# Tuning a nanobody against a DUF2262 domain protein

The target is a DUF2262 domain-containing protein from Gammaproteobacteria, and the binder is a 112-residue nanobody. All structures and binding changes here are computed, not measured at the bench.

Target sequence: MYADVLDRLTQCVRRDGKPDGGLEGKFDFQGEEVSVAVDPDDEEWDVILWRAKEVLSKLELYERKAKEKILQDCFSSYNDDWRQQDEPVLTEDQFLQRIKLVHIWFLGVDGVDFMYSDGGMFGGHSLISQSFDGENFTYVQMYG

Starting design: EVQLVESGGGLVQAGGSLRLSCVASGIEGFPFRMAWYRQPPGNERDWVATIRYRKIKYADSVKGRFTVSRDNAKNTLYLQMNSLEPEDTATYYCWDQFGEIWGQGTLVTVSS

Predicted starting complex, target first:
Amino acid sequence: MYADVLDRLTQCVRRDGKPDGGLEGKFDFQGEEVSVAVDPDDEEWDVILWRAKEVLSKLELYERKAKEKILQDCFSSYNDDWRQQDEPVLTEDQFLQRIKLVHIWFLGVDGVDFMYSDGGMFGGHSLISQSFDGENFTYVQMYG
Amino acid sequence: EVQLVESGGGLVQAGGSLRLSCVASGIEGFPFRMAWYRQPPGNERDWVATIRYRKIKYADSVKGRFTVSRDNAKNTLYLQMNSLEPEDTATYYCWDQFGEIWGQGTLVTVSS
């Protein structure tokens, strides 16, 4: 279903208009447009596309894992530090509902990044949940 | 806003060493898709090295002489340059792939 985007990938183009060696596509997930990019990182294409197919075939599972890491790393920071005094304290479910998946990067055979919009919670920064083994999300980067 | 600031450039004799630093701000957490590029005088920017997750890759021209490392607590990427040659003369830039952000560069001049 979501893995069908892999049959529609086109060449990635950098801001300067030049190809970057990767492929990209777009699909709908939970009512939102999500972009995906696949960077071979000098691996064979069939090997890296296997990872992308595995993750996209189980996207709801991996998305929950990616969000769980964001919750672990950012939830208390929002309620305690970023939240304005006049804003309500969020529950975990409310926090998770505010962030939306916007981009997925597949980086070689083991790199998987899920990028989320911040739902206004972190000054417009992106929240990037990162996997270095293709399975477990162990880092979150706040970018912007 | 993400910003990258390079430092550590200077004048060095052939065979010498320099360590460049790139300090990233506007990023919280572990920066993972960064690179070093260099622009020789009058030429286009050339790729030097990439750090992606636990993988570090080098251009053939610098393998064995240059080493990339980082200090996650300081959001700093390093380029250790050893056995410098006059051909290494360039302005060195760090680059962040997610934002497609370049630093302002730091000049390295290697004299004969």

Numbering runs sequentially along each chain, without an antibody scheme. Residues are the binder's unless assigned to the target.

The starting design lies across the target's strands, with Phe32, Tyr53 and Phe98 covering a patch that includes target Trp105, Leu107, Ile128 and Tyr143. In CDR2, Arg52, Lys55 and Lys57 face an acidic stretch, target Asp39, Asp41 and Asp42. The N-terminus and CDR1 make backbone hydrogen bonds to the target's C-terminal end. Each variant is built on the best design so far, the parent sequence, and compared with it.

## Variant 1

Alanine goes in place of Lys57, which forms salt bridges from CDR2 to target Asp41 and Asp42. The mutation is predicted to make the binder less potent than the parent sequence. No reliable pose emerges, but losing a positive charge beside those carboxylates is a plausible cause.

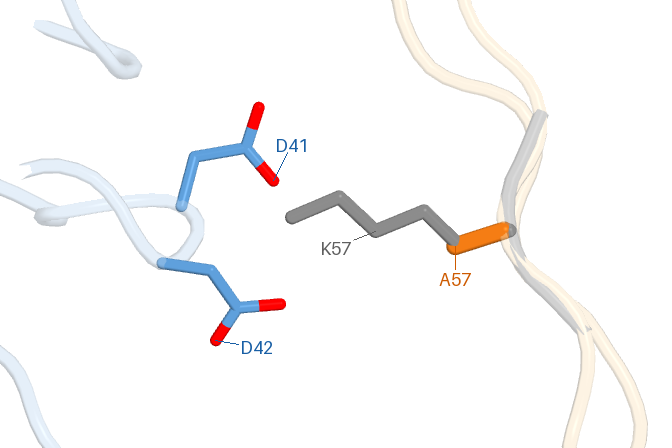
Alanine (orange) in place of Lys57 (gray), laid onto the parent's pose beside target Asp41 and Asp42 (blue). The close-ups each come from a single predicted structure, whose polar contacts are dashed; a bond that most other predictions lack is treated as absent in the text.

## Variant 2

This variant has methionine in place of Tyr53 and isoleucine in place of Phe98. The tyrosine touches target Leu107 and Phe132 and hydrogen-bonds to target Asp113; the phenylalanine rests on target Trp105, Ile128 and Tyr143. In predicted binding, the pair is neither a gain nor a loss, and it is not kept. Both replacements retain hydrophobic contacts, perhaps enough to offset losing their holds on target Asp113 and Trp105.

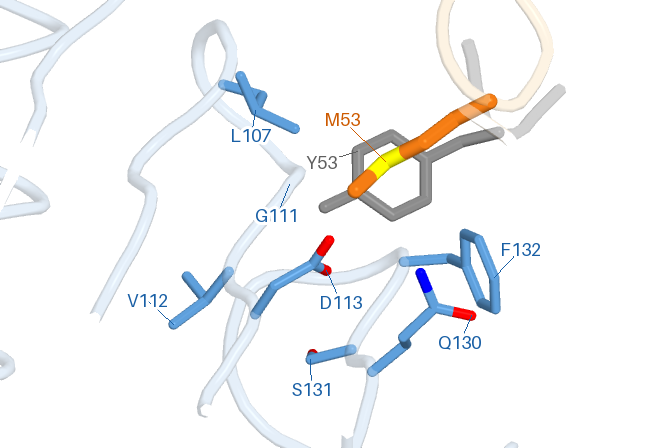
Methionine in place of Tyr53, near target Leu107, Gly111, Asp113 and Phe132.

## Variant 3

Tyrosine goes in place of both Arg33, which lies against target Trp105 and Leu107, and Phe98 on the neighboring hydrophobic patch. Modelled association is on par with the parent sequence, which stays. Tyr98 adds a hydrogen bond to target Asp113 while Tyr33 loses touch with target Trp105, so gains and losses may cancel.

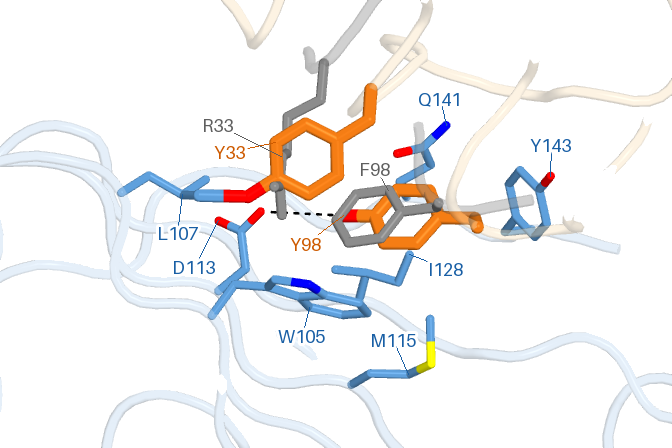
Tyrosines in place of Arg33 and Phe98, with target Trp105, Leu107, Asp113 and Tyr143.

## Variant 4

Here we have phenylalanine in place of Ile27, which contacts target Gln141 and Tyr143, and proline in place of Arg52, which pairs with target Asp39 and Asp41. Together they are expected to render the binder less potent, and the pose is uncertain. Proline removes a charge and could distort CDR2, but the bulkier ring may also contribute.

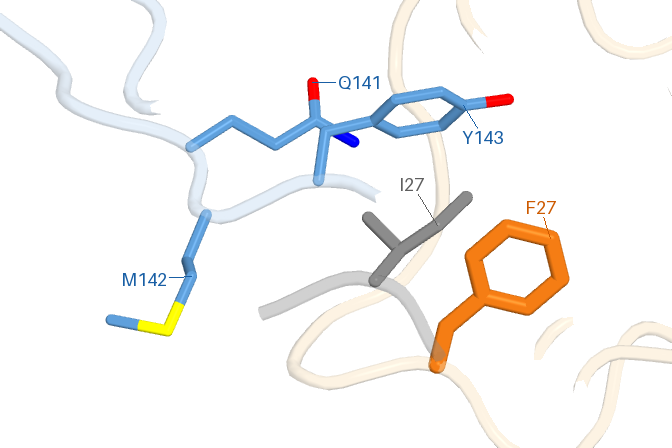
Phenylalanine in place of Ile27, beside target Gln141, Met142 and Tyr143.

## Variant 5

Tyrosine goes in place of Arg33, over target Trp105 and Leu107, with arginine in place of Gln97, a CDR3 residue that only grazes target Asp39. In computed binding this is an improvement, and it becomes the parent sequence.

Both new side chains engage target Asp39, Tyr33 through a hydrogen bond and Arg97 through a salt bridge. The pose shifts: Arg52 now pairs with target Asp113, and the backbone bonds to target Met142 and Gly144 are lost. Satisfying the carboxylates probably helps, though this variant cannot separate the two mutations.

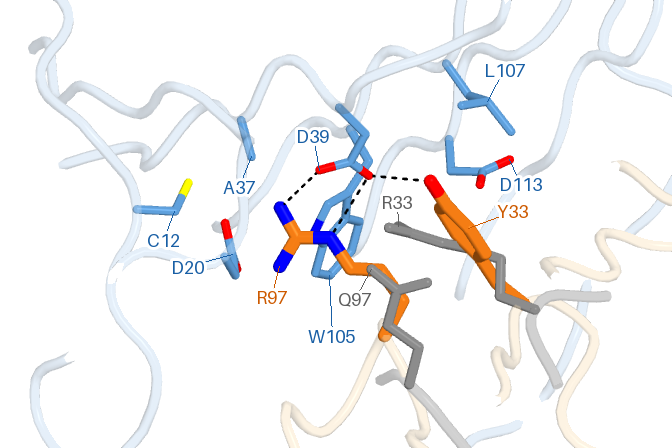
Tyrosine in place of Arg33 and arginine in place of Gln97, near target Asp39, Trp105 and Leu107.

## Variant 6

Alanine goes in place of Gly99, whose backbone in CDR3 hydrogen-bonds to target Tyr143. Predicted association is disfavored relative to the parent sequence. Without a dependable pose, I can only suggest that the loop needs glycine's compactness or backbone freedom.

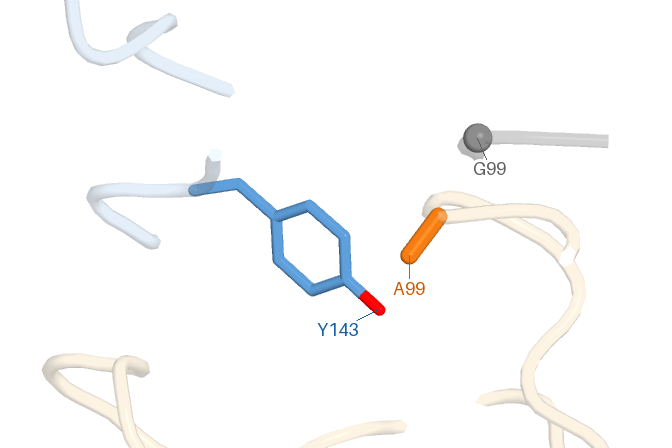
Alanine in place of Gly99, beside target Tyr143.

## Variant 7

Next is isoleucine in place of Arg97, the salt-bridge partner of target Asp39. The binder is predicted to be far less potent and cannot be placed with confidence. A hydrocarbon side chain cannot pair with the carboxylate, which likely accounts for the drop.

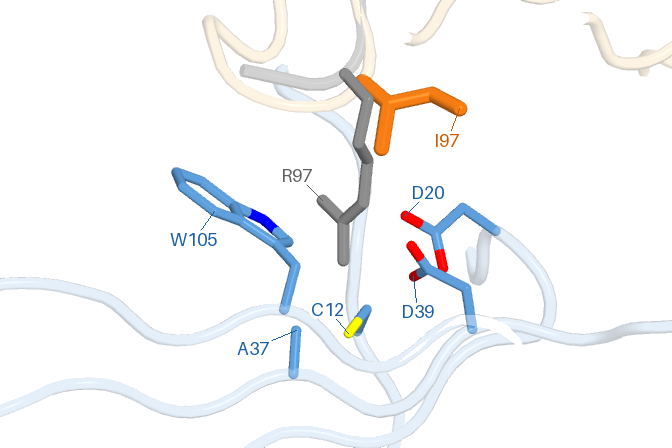
Isoleucine in place of Arg97, laid onto the parent's pose near target Asp39 and Trp105.

## Variant 8

Tyrosine goes in place of Phe98, now nestled against target Trp105, Asp113, Ile128 and Tyr143. For modelled binding this is a step forward, and the mutation is kept.

The ring holds its packing while the hydroxyl finds hydrogen bonds with target Asp113 and Gln130, apparently suiting a hydrophobic site with a polar rim. Variant 3 differs only in lacking Arg97, so the benefit may depend on that arginine and the shifted pose.

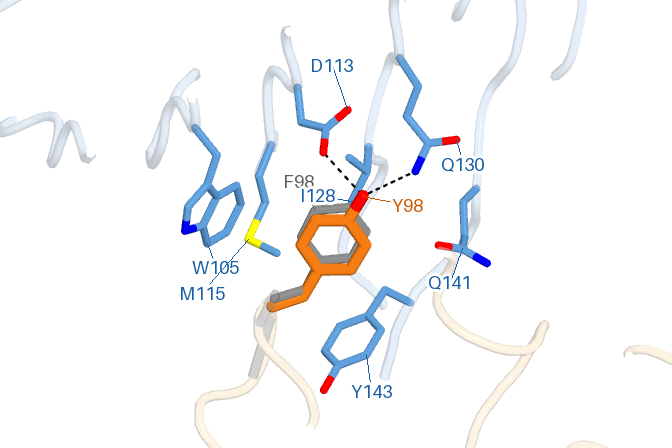
Tyrosine in place of Phe98, among target Trp105, Asp113, Ile128, Gln130 and Tyr143.

## Variant 9

This variant has methionine in place of Asp96 and isoleucine in place of Gly99, both hydrogen-bond partners of target Tyr143. Computed association is strongly disfavored, with no trustworthy pose. The pair probably disrupts how CDR3 holds that tyrosine, though each mutation's share is unknown.

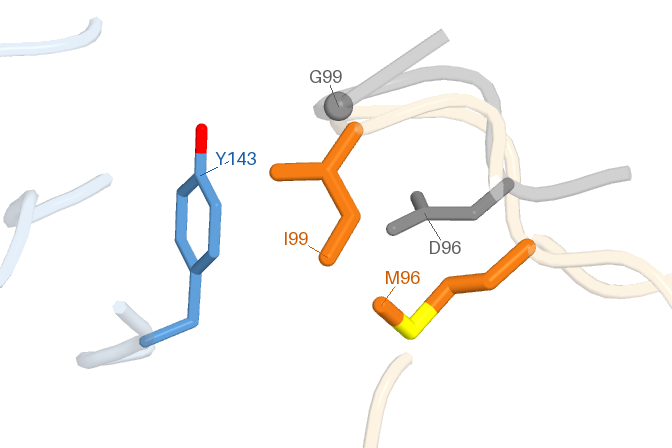
Methionine in place of Asp96 and isoleucine in place of Gly99, around target Tyr143.

## Variant 10

Valine goes in place of Gly99, at the backbone bond to target Tyr143. This is expected to make the binder less potent. Valine leans on the tyrosine but loses the hydrogen bond, and CDR1 regains backbone bonds to the target's C-terminus. As with alanine, a side chain here seems to disturb the loop's fit.

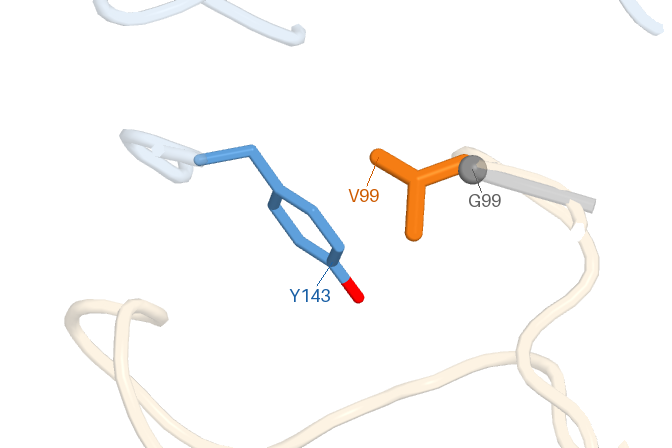
Valine in place of Gly99, beside target Tyr143.

## Variant 11

Isoleucine goes in place of Arg52, which lies along target Leu107, Gly111 and Phe132, pairs with target Asp113 and hydrogen-bonds to the backbone of target Ser131. In predicted binding, this is a step backward. Of those partners only Leu107 remains, suggesting that the site rewards arginine's reach and charge.

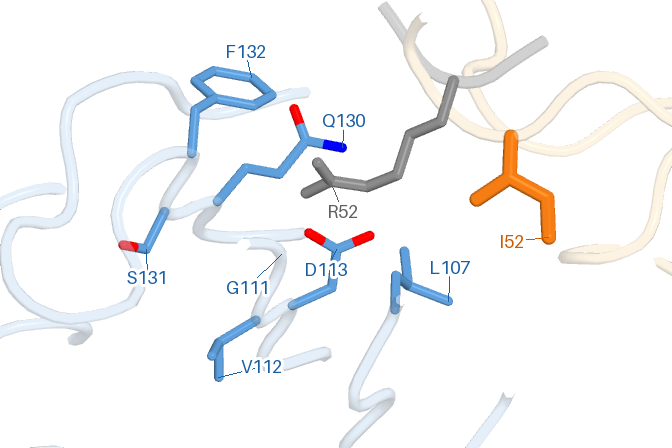
Isoleucine in place of Arg52, near target Leu107, Asp113, Ser131 and Phe132.

## Variant 12

CDR1 takes alanine in place of Phe30, whose backbone bonds to target Gln141, and glutamine in place of Phe32, which covers target Gln130, Phe132 and Tyr139. Modelled association is on par with the parent sequence, which stays. Gln32 contacts target Gln141 and Ala30 scarcely reaches it, so neither ring appears essential.

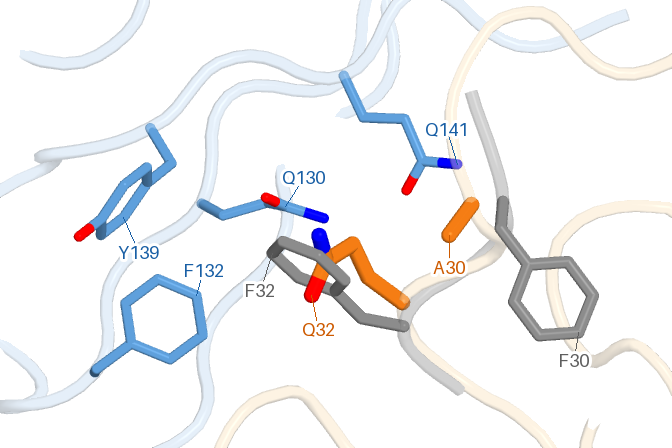
Alanine in place of Phe30 and glutamine in place of Phe32, with target Gln130, Phe132, Tyr139 and Gln141.

## Variant 13

Histidine goes in place of Arg52 and leucine in place of Tyr98; both old residues combine packing with polar bonds to target Asp113. The pair is predicted to render the binder far less potent. The pose shifts, and both replacements keep some packing but no polar bonds. Leaving that aspartate without either partner is a likely cause.

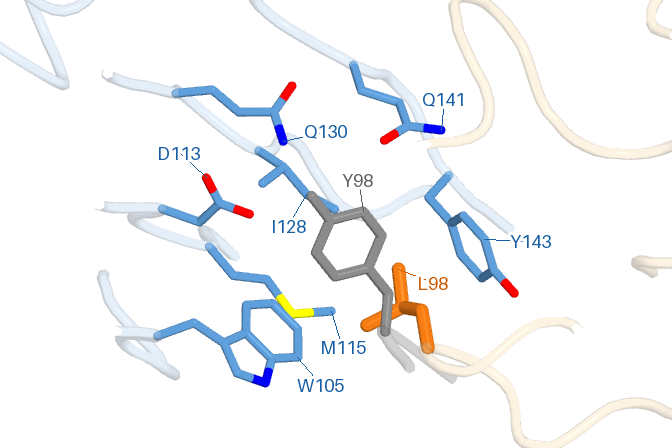
Leucine in place of Tyr98, among target Trp105, Asp113, Met115 and Tyr143.

## Variant 14

Serine goes in place of Arg97, which pairs with target Asp39 and rests on target Trp105. In computed binding, this is a large step backward. Serine loses the salt bridge and only brushes the tryptophan. Taken with isoleucine, this argues that the position needs a long, positive side chain.

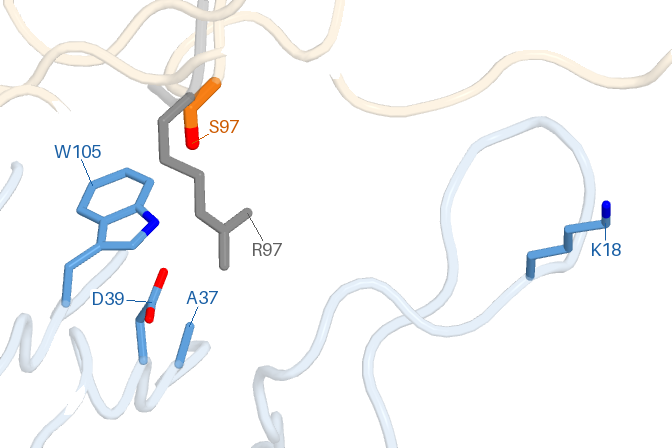
Serine in place of Arg97, near target Asp39 and Trp105.

## Variant 15

Here we have leucine in place of Pro31, which sits against target Tyr143, and alanine in place of Gly99, which bonds to the same residue. Predicted association is strongly disfavored, and the pose is unresolved. Ala99 alone is unfavorable in an earlier parent; losing proline's rigidity in CDR1 may add to that.

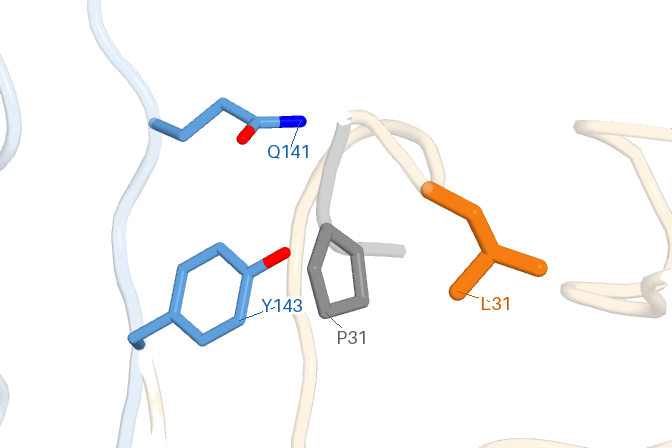
Leucine in place of Pro31, beside target Gln141 and Tyr143.

## Variant 16

Phenylalanine goes in place of Glu28, which touches target Met142, and valine in place of Phe30, backbone-bonded to target Gln141. The binder is expected to be more potent, and both mutations join the parent sequence. Phe28 spans target His125 and Met142, while Val30 makes no consistent contact. The new aromatic packing is a tempting explanation, but neither mutation is tested alone.

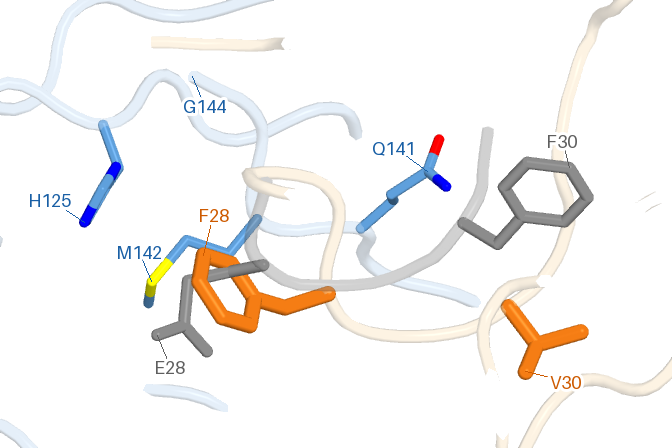
Phenylalanine in place of Glu28 and valine in place of Phe30, near target His125, Gln141 and Met142.

## Variant 17

Lysine goes in place of Tyr53, which rests on target Phe132. In modelled binding, this is a step backward. Lys53 keeps that contact and forms a salt bridge with target Asp113, but Arg52 leaves that aspartate, and target Leu107 and Gly111, for target Asp41. The lysine seems to displace a better partner.

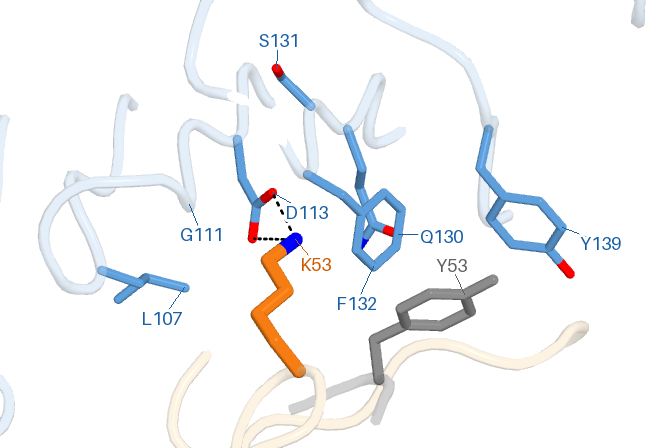
Lysine in place of Tyr53, near target Leu107, Asp113 and Phe132.

## Variant 18

Glycine goes in place of Ile27, which contacts target Tyr143. Predicted association is favored over the parent sequence, and the mutation is kept. Gly27 merely skims target Gly144, while Tyr33 gains contact with target Trp105 and Arg52 bonds to the backbone of target Val112. The local contacts do not explain the gain; a more flexible CDR1 may let the other residues settle.

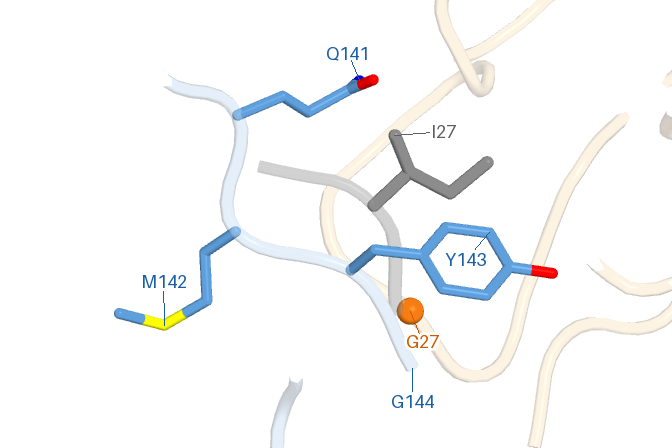
Glycine in place of Ile27, beside target Tyr143 and Gly144.

## The final design and what this target wants

Variant 18 is the best overall, with a confidently modelled interface and far better predicted binding than the start. It carries Gly27, Phe28, Val30, Tyr33, Arg97 and Tyr98.

Final sequence: EVQLVESGGGLVQAGGSLRLSCVASGGFGVPFYMAWYRQPPGNERDWVATIRYRKIKYADSVKGRFTVSRDNAKNTLYLQMNSLEPEDTATYYCWDRYGEIWGQGTLVTVSS

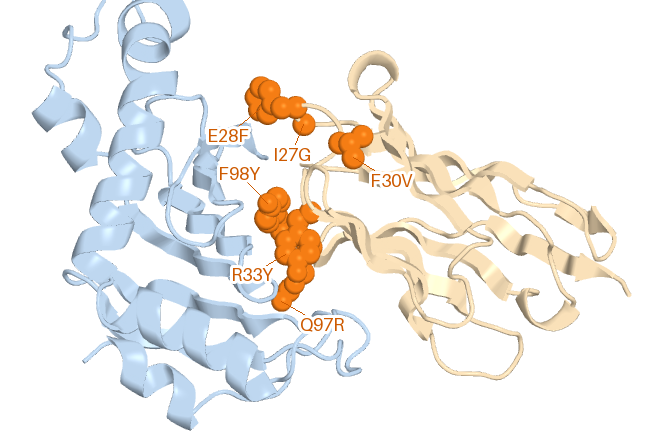
The final complex, with the target pale blue, the binder pale orange and side chains that differ from the start as orange spheres.

The predictions favor side chains that cover the target's hydrophobic strands while also pairing with its aspartates. The core is Arg97, joined by Tyr33, at target Asp39, and Arg52 with Tyr98 at target Asp113. They also favor a positive Lys57 near target Asp42, and glycine at 99 beside target Tyr143. CDR1 is more forgiving: positions 30 and 32 can lose their rings, glycine suits 27, and an aromatic at 28 may help.

The predictions argue against shortening or neutralizing Arg52 or Arg97, adding a side chain at 99, or putting a competing positive charge at 53.